# Binder residue swaps in a nanobody against a Herbaspirillum transcriptional regulator

Target sequence, a transcriptional regulator from Herbaspirillum (possibly one domain of it): MTLIDYLNSVPMDRRAALAAYCETSFDYLRQIGYGNRPCSPLIAVCLERASQGLITRKDLFPNDWARLWPELDDKQD

Starting nanobody sequence: QVQLQESGGGLVQAGGSLRLSCAASGSDIRNDTVGWYRQAPGKQREFVAISLLGKTAYAGSVKGRFTISRDNAKNTVYLQMNSLEPEDTAVYYCNVDIRLVNYWGQGTQVTVSA

Here is the predicted structure of the unmutated complex.
Amino acid sequence: MTLIDYLNSVPMDRRAALAAYCETSFDYLRQIGYGNRPCSPLIAVCLERASQGLITRKDLFPNDWARLWPELDDKQD
Amino acid sequence: QVQLQESGGGLVQAGGSLRLSCAASGSDIRNDTVGWYRQAPGKQREFVAISLLGKTAYAGSVKGRFTISRDNAKNTVYLQMNSLEPEDTAVYYCNVDIRLVNYWGQGTQVTVSA
Repeated sequence: MTLIDYLNSVPMDRRAALAAYCETSFDYLRQIGYGNRPCSPLIAVCLERASQGLITRKDLFPNDWARLWPELDDKQD
Repeated sequence: QVQLQESGGGLVQAGGSLRLSCAASGSDIRNDTVGWYRQAPGKQREFVAISLLGKTAYAGSVKGRFTISRDNAKNTVYLQMNSLEPEDTAVYYCNVDIRLVNYWGQGTQVTVSA
């Protein structure tokens, strides 16, 4: 699922806690989802954990995840 | 499937305290978003408290009086309710969110008399 789909699925009463966990605002997370702001690696880790894997670091960094998180690359050698 | 069972409700005088428990079975909920909601007669279910990976949030009407906590060893969520008011009278529901699937308990009645 996309980040915007995930964020729209988060109940309103949980959005502040999610944003606090990611150390940002919910609006900033929406701006990342729209492509108006870059995602940081920290926010990507937080989103993966808070979504319980519905949104992954690979989803958020499709071109760079293997460089940022080599341990996720099963094909490295 | 996770199943949730609330307990600890009852009748209490205004100013009193109660502790609600929600025992989860069928799944370990330690990393899941957990919460408490309530529904008074003739009203919509309303948010009370949530715990998400160590971050907590409360409805404004209960902030400072209610505390959500959990005991992962018992797979149980708690709601400590202090300084209870008649307006806190409702059926209280435990909630667990597992990958956007929400599970609910059957509820426990809390009645606060003036």

Both chains are numbered sequentially from the first residue shown, not by an antibody scheme. The structures and the effects on binding described here are computed, plausible estimates rather than laboratory measurements.

The nanobody sits on a target surface that mixes greasy and charged groups. Helices supply Y6, S9, D13, R14, A20, Y21, R49 and A50, while Q52 and L54 lie in a loop. In the starting design, CDR2 residues L52, L53 and K55 cover the area around target Y21. In CDR3, D97 forms a salt bridge with target R14, N102 hydrogen-bonds to the same arginine, R99 reaches the backbone of Q52, and L100 packs among M1, Y6, S9 and L54. Framework residue Y37 hydrogen-bonds to D13 and R14.

## 1. I50W/L52W/R99M

This mutant puts tryptophan at two CDR2 positions and methionine at CDR3 position 99. It ranks far worse than the starting design, which remains the best design so far. I50 packs on target R14, L52 on L18 and Y21, and R99 on Q52 and L54, with a hydrogen bond to the Q52 backbone. The mutant has no reliably predicted placement, so no new contacts can be read. Two bulky rings may be too large for this surface, but the three swaps are not separated.

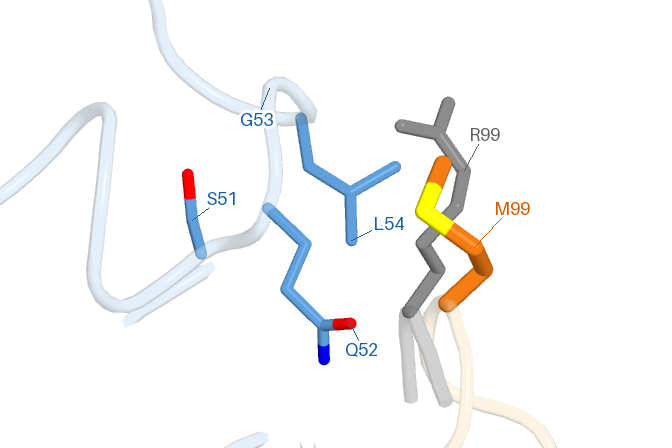
Close-up of R99M near target Q52 and L54, with the old side chain gray, the new one orange and the target's residues blue; the variant is laid onto the earlier design's pose. These views use one predicted model apiece and draw its polar contacts as dashes; only those that persist from model to model count as bonds in the text.

## 2. N31S/D97Y/L100Y

Here a CDR1 asparagine becomes serine, and two CDR3 residues become tyrosine. The mutant comes out far behind in the prediction, and the starting design carries on. N31 only grazes target R49 and Q52, whereas D97 holds R14 through a salt bridge and L100 fills a greasy patch. Tyrosine cannot replace the negative charge of D97, a plausible contributor to the loss, though the trio is tested only together.

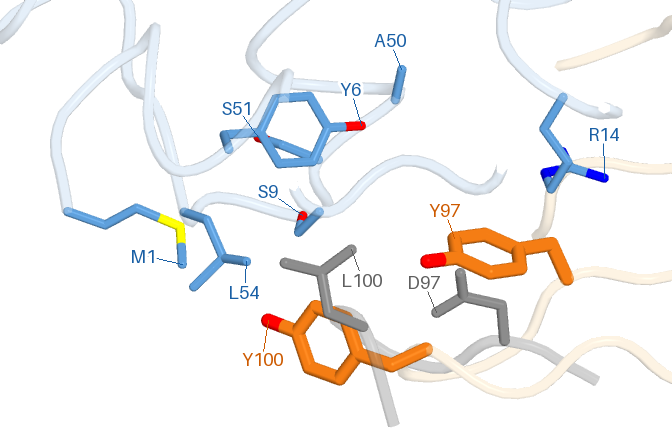
Close-up of D97Y and L100Y, with target Y6, S9, R14 and L54 among the residues drawn.

## 3. L52K

A single CDR2 swap exchanges leucine for lysine. It ranks far worse, so L52 stays. The leucine packs on target L18 and Y21; with lysine, the model finds no dependable arrangement of the two proteins. The likely reason is that a charged side chain is poorly suited to a greasy contact.

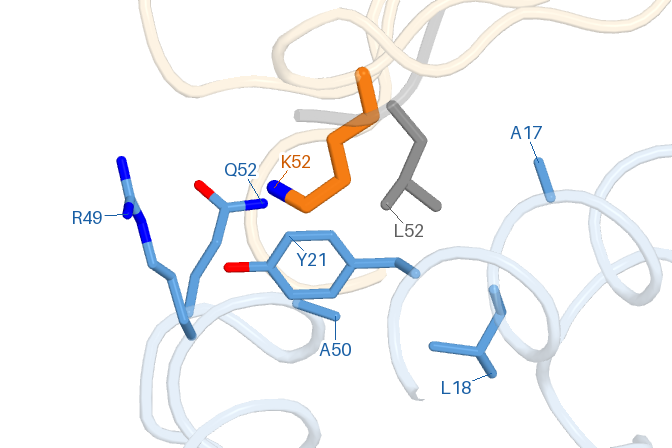
Close-up of L52K near target L18 and Y21, with the variant laid onto the earlier design's pose.

## 4. T33Q/K55I/N102E

One swap falls in each CDR: threonine to glutamine, lysine to isoleucine, and asparagine to glutamate. Together they rank far worse than the best design so far, which is unchanged. T33 makes only slight contact with target R14, K55 packs on A20 and Y21, and N102 hydrogen-bonds to R14. The mutant's position on the target is too uncertain to interpret. A glutamate near R14 might look favorable by charge, so the old contacts do not explain the result.

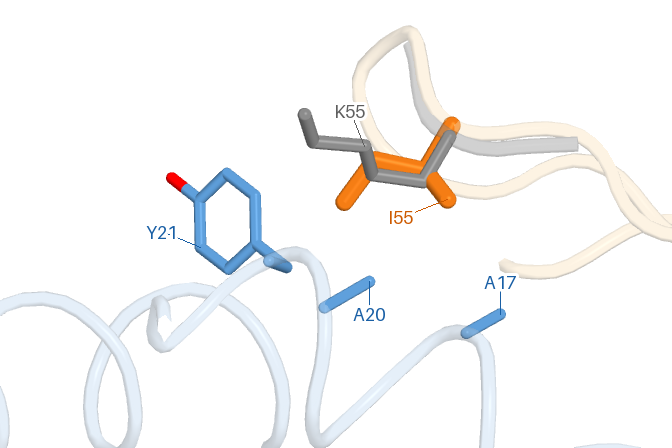
Close-up of K55I near target A17, A20 and Y21, with the variant laid onto the earlier design's pose.

## 5. N31S/L52M/D97W

This mutant combines serine in CDR1, methionine in CDR2 and tryptophan in CDR3. It comes out far behind in the prediction, leaving the starting design in place. L52M keeps a greasy side chain, but D97W removes the negative charge that pairs with target R14. That lost charge may matter most, although the combination cannot prove it, and no trustworthy interface is predicted.

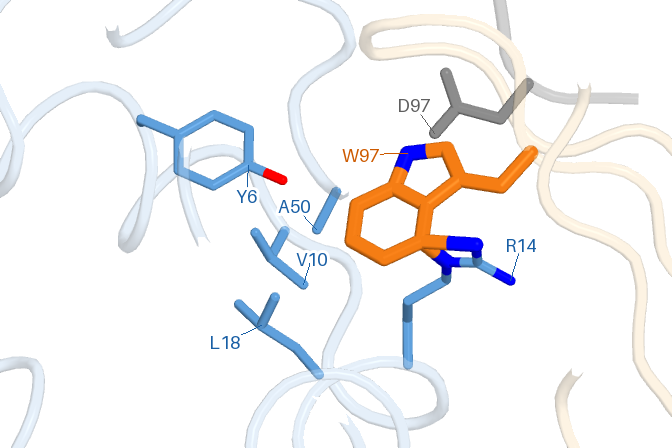
Close-up of D97W, with target Y6, R14 and A50 among the residues drawn.

## 6. D28S/I98T/R99G

The swaps are aspartate to serine in CDR1, and isoleucine to threonine and arginine to glycine in CDR3. The mutant ranks worse, and the best design so far does not change. D28 has no steady target contact before or after, and position 98 merely brushes Q52 in both cases. R99 gives up its hydrogen bond to the Q52 backbone and its packing on L54, probably because glycine has no side chain to reach them. The pose also shifts: Y37 leaves D13 for R14, while R45 forms a salt bridge with D13.

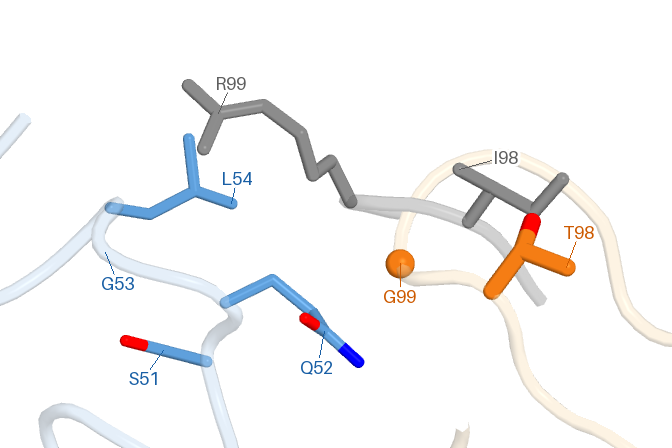
Close-up of I98T and R99G near target Q52, G53 and L54.

## 7. T33R/L53T/K55W

This mutant places arginine in CDR1 and threonine and tryptophan in CDR2. It ranks far worse, so none of the swaps is kept. L53 packs on target Y21, R49 and A50, and K55 on A20 and Y21. Threonine offers less greasy surface than leucine, and arginine adds positive charge near R14; either could hurt. The prediction settles on no clear pose that would tell them apart.

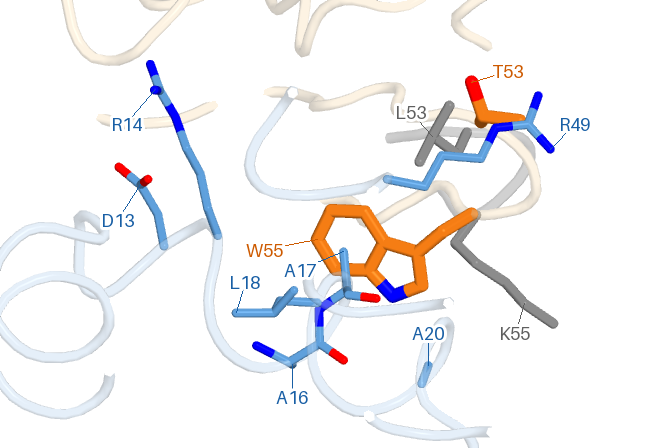
Close-up of L53T and K55W, with target R14, A17, A20 and R49 among the residues drawn, and the variant laid onto the earlier design's pose.

## 8. L52T

Position 52 in CDR2 is tested alone again, now with threonine. The mutant comes out far behind in the prediction, and L52 is retained. Threonine is smaller and more polar than leucine, so it probably covers target L18 and Y21 less well. As with lysine here, confidence in the modelled interface is lost.

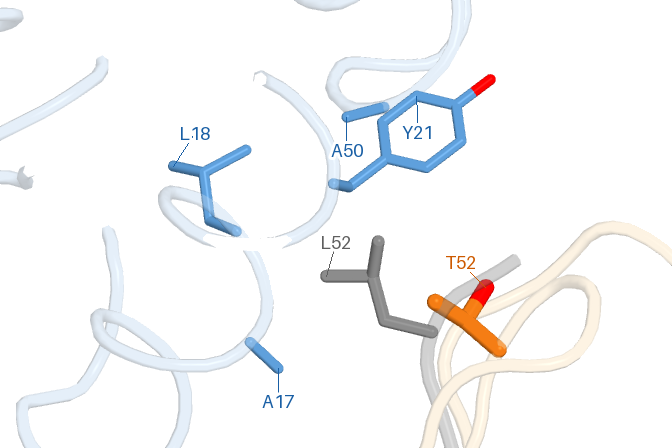
Close-up of L52T near target L18, Y21 and A50, with the variant laid onto the earlier design's pose.

## 9. N31F

A lone CDR1 swap turns asparagine into phenylalanine. It ranks better than the starting design and becomes the best design so far. N31 only grazes target R49 and Q52, whereas F31 makes a hydrogen bond to Q52 through its own backbone. Because the ring does not make that bond, the contacts leave its exact contribution open.

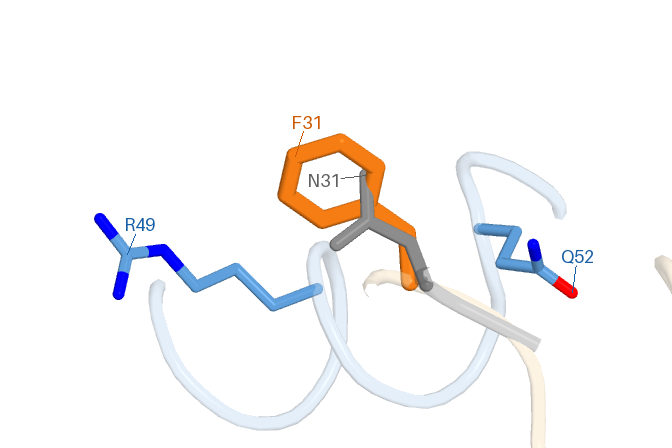
Close-up of N31F near target R49 and Q52.

## 10. L53D

Built on the N31F design, this mutant exchanges a CDR2 leucine for aspartate. It ranks worse, so L53 stays for now. D53 gains a salt bridge with target R49 but loses the leucine's packing on Y21 and A50. Nearby, I50 no longer packs on R14, nor L52 on L18. The new charge pair probably does not repay the lost greasy contact in this setting.

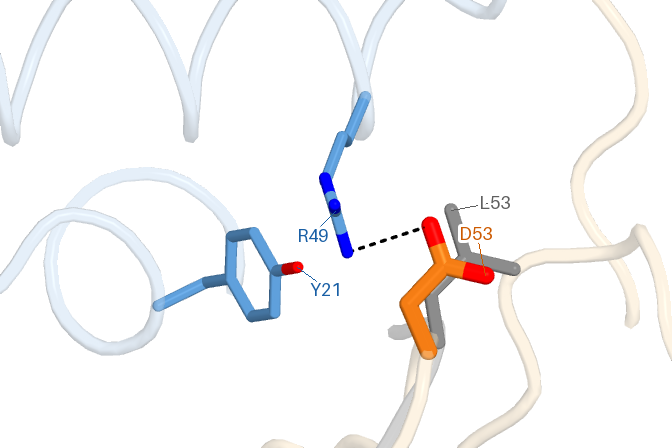
Close-up of L53D near target Y21 and R49, with the old binder laid onto the new pose.

## 11. L52I/T56A/N102Y

Two CDR2 swaps, leucine to isoleucine and threonine to alanine, join asparagine to tyrosine in CDR3. The mutant comes out behind in the prediction, and the N31F design carries on. I52 still packs on target Y21 and adds R49 and A50, while Y102 exchanges a hydrogen bond to R14 for packing on P11 and R14. Position 56 has no steady contact either way. L53 loses Y21 and I50 loses R14, which may offset the gains, but no single swap can be blamed.

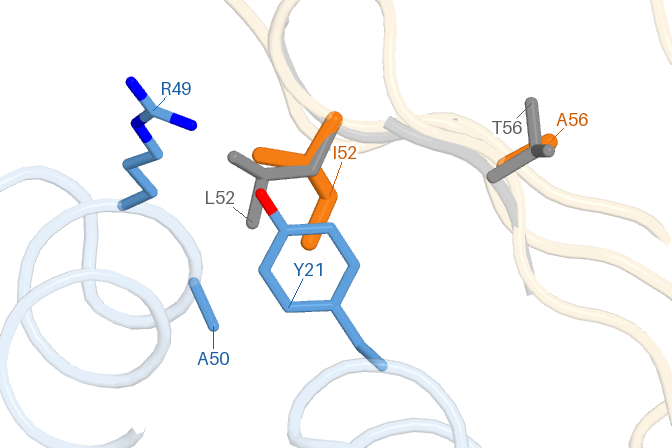
Close-up of L52I and T56A near target Y21, R49 and A50, with the old binder laid onto the new pose.

## 12. F31H/L100K/N102V

Histidine enters CDR1, and lysine and valine enter CDR3. This mutant ranks far worse, so F31, L100 and N102 remain. L100 packs on target M1, Y6, S9 and L54, a largely greasy setting where lysine's charge is likely unwelcome. Valine also cannot make N102's side-chain hydrogen bond to R14. The model gives no secure placement, and the effects remain entangled.

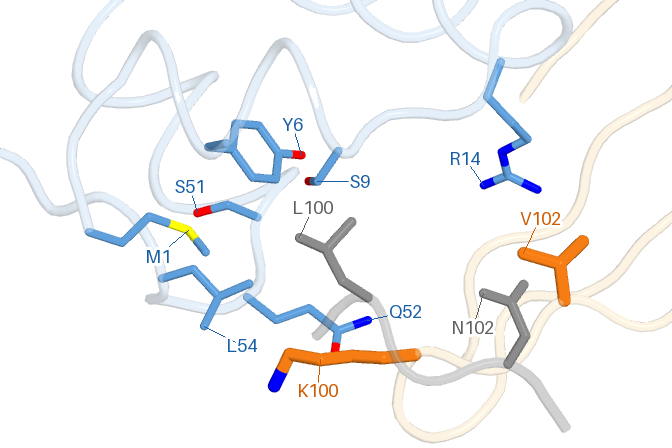
Close-up of L100K and N102V, with target Y6, S9, R14 and L54 among the residues drawn.

## 13. T33I/D97E/N102Y

This mutant brings isoleucine into CDR1, and glutamate and tyrosine into CDR3. It ranks better, and all three swaps pass into the new best design so far. I33 packs on target Q52, E97 keeps the salt bridge with R14, and Y102 packs on P11 and R14 in place of N102's hydrogen bond. Preserving the negative charge at 97 plausibly helps, but the gain belongs to the set.

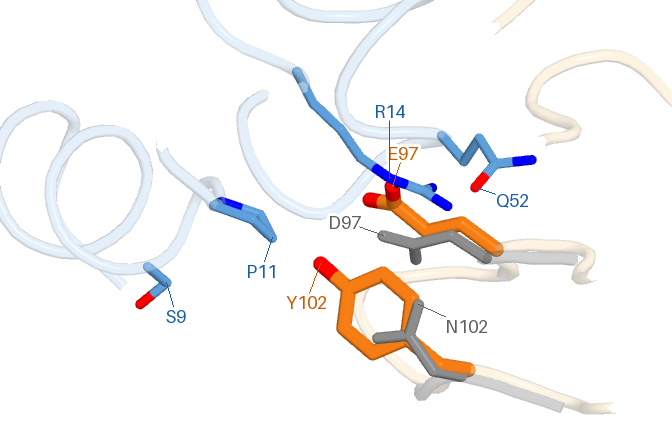
Close-up of D97E and N102Y near target P11, R14 and Q52.

## 14. I33L

The CDR1 isoleucine just introduced becomes leucine. This mutant comes out behind in the prediction, so I33 stays. L33 packs on target A50 instead of Q52, and Y37 loses both its hydrogen bond to D13 and its packing there. Isoleucine and leucine are equally greasy in broad terms, so their different branching is the likeliest cause.

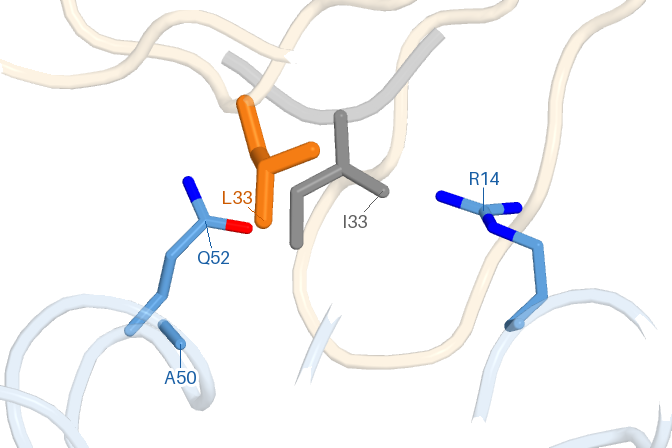
Close-up of I33L near target R14, A50 and Q52.

## 15. D32M/L52I/L53D

Methionine replaces aspartate in CDR1, while isoleucine and aspartate replace neighboring leucines in CDR2. The mutant ranks better and becomes the best design so far. M32, like D32, only skims target Q52. I52 packs on Y21, R49 and A50, and D53 forms a salt bridge with R49. Y37 loses its hydrogen bonds to D13 and R14, but R45 gains a salt bridge with D13. I52 may now supply the greasy cover that L53D alone gives up, though this remains an inference about a combined change.

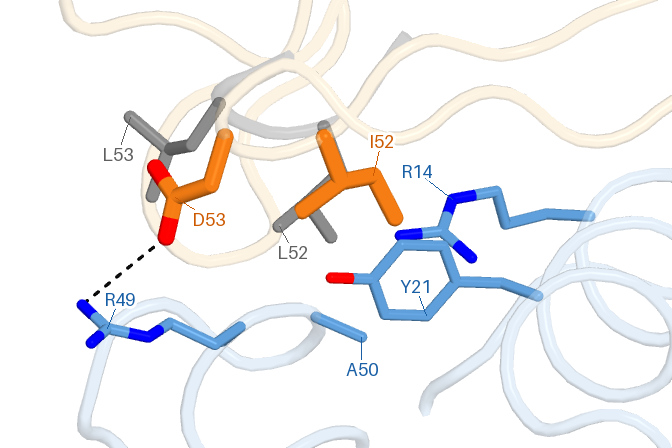
Close-up of L52I and L53D near target Y21, R49 and A50, with the old binder laid onto the new pose.

## 16. I50L/I52Y/I98S

Two CDR2 isoleucines become leucine and tyrosine, and a CDR3 isoleucine becomes serine. This mutant ranks worse, leaving the best design so far intact. L50 trades target R14 for Y21 while keeping A17. Y52 gains a backbone hydrogen bond to Y21 but drops A50, and Y37 loses its packing on D13. Position 98 still only touches Q52 lightly. Tyrosine's extra bulk may be a poor fit, but the mixed contacts do not settle the matter.

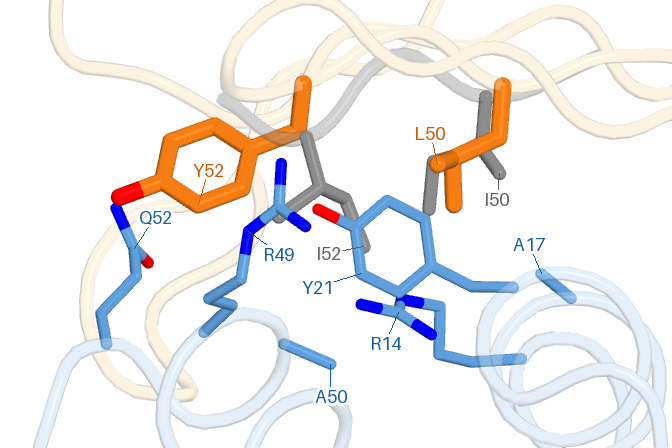
Close-up of I50L and I52Y, with target R14, A17, Y21 and A50 among the residues drawn.

## 17. E97L

A single CDR3 swap replaces glutamate with leucine. It comes out far behind in the prediction, so E97 is kept. E97 forms a salt bridge with target R14, which leucine, having no charge, cannot make. Losing that pairing is the likely reason the model no longer finds a credible interface.

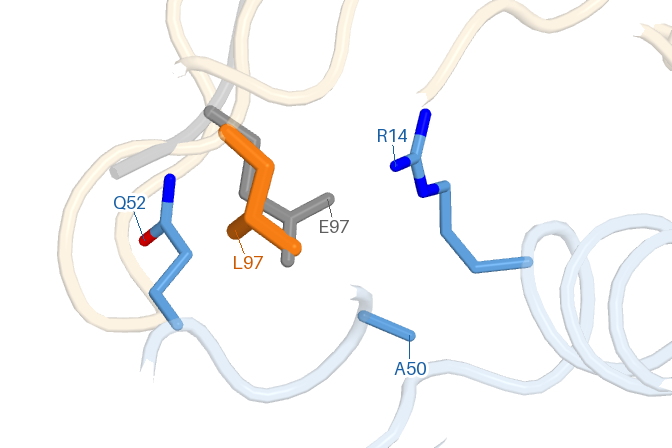
Close-up of E97L near target R14, A50 and Q52.

## The final design

The overall best is the design reached with D32M/L52I/L53D. Relative to the start it carries N31F/D32M/T33I/L52I/L53D/D97E/N102Y, and it ranks far better in the prediction.

Final nanobody sequence: QVQLQESGGGLVQAGGSLRLSCAASGSDIRFMIVGWYRQAPGKQREFVAISIDGKTAYAGSVKGRFTISRDNAKNTVYLQMNSLEPEDTAVYYCNVEIRLVYYWGQGTQVTVSA

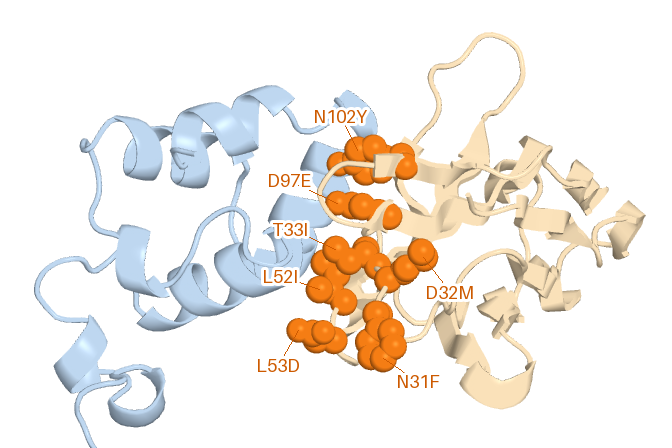
The whole final complex, with the target pale blue, the binder pale orange, and the side chains that differ from the start shown as orange spheres.

## What this target wants from a binder

The predictions favor an acidic side chain at binder position 97, facing target R14. Aspartate and glutamate both serve in ranked-best designs, and the lone swap to leucine fares far worse. Position 52 favors a greasy, medium-sized residue over target Y21: lysine and threonine fail alone, while isoleucine succeeds only in one of two combinations. Aspartate at 53 can pair with R49, but its value depends on its surroundings, since it ranks worse alone and better alongside D32M/L52I.

In CDR1, phenylalanine at 31 is favored on its own, and isoleucine at 33 is preferred to leucine. In CDR3, the predictions lean toward keeping R99 for Q52 and L54, and a greasy L100 for Y6 and L54, though their replacements were tested only in groups. Tyrosine at 102 can pack on P11 and R14, with mixed results across combinations. K55 is also worth keeping: in the final model it forms a salt bridge with target E23, and both mutants that replace it fare far worse, again in company. The main things to avoid are losing the acid opposite R14 and placing charged or small polar side chains at position 52.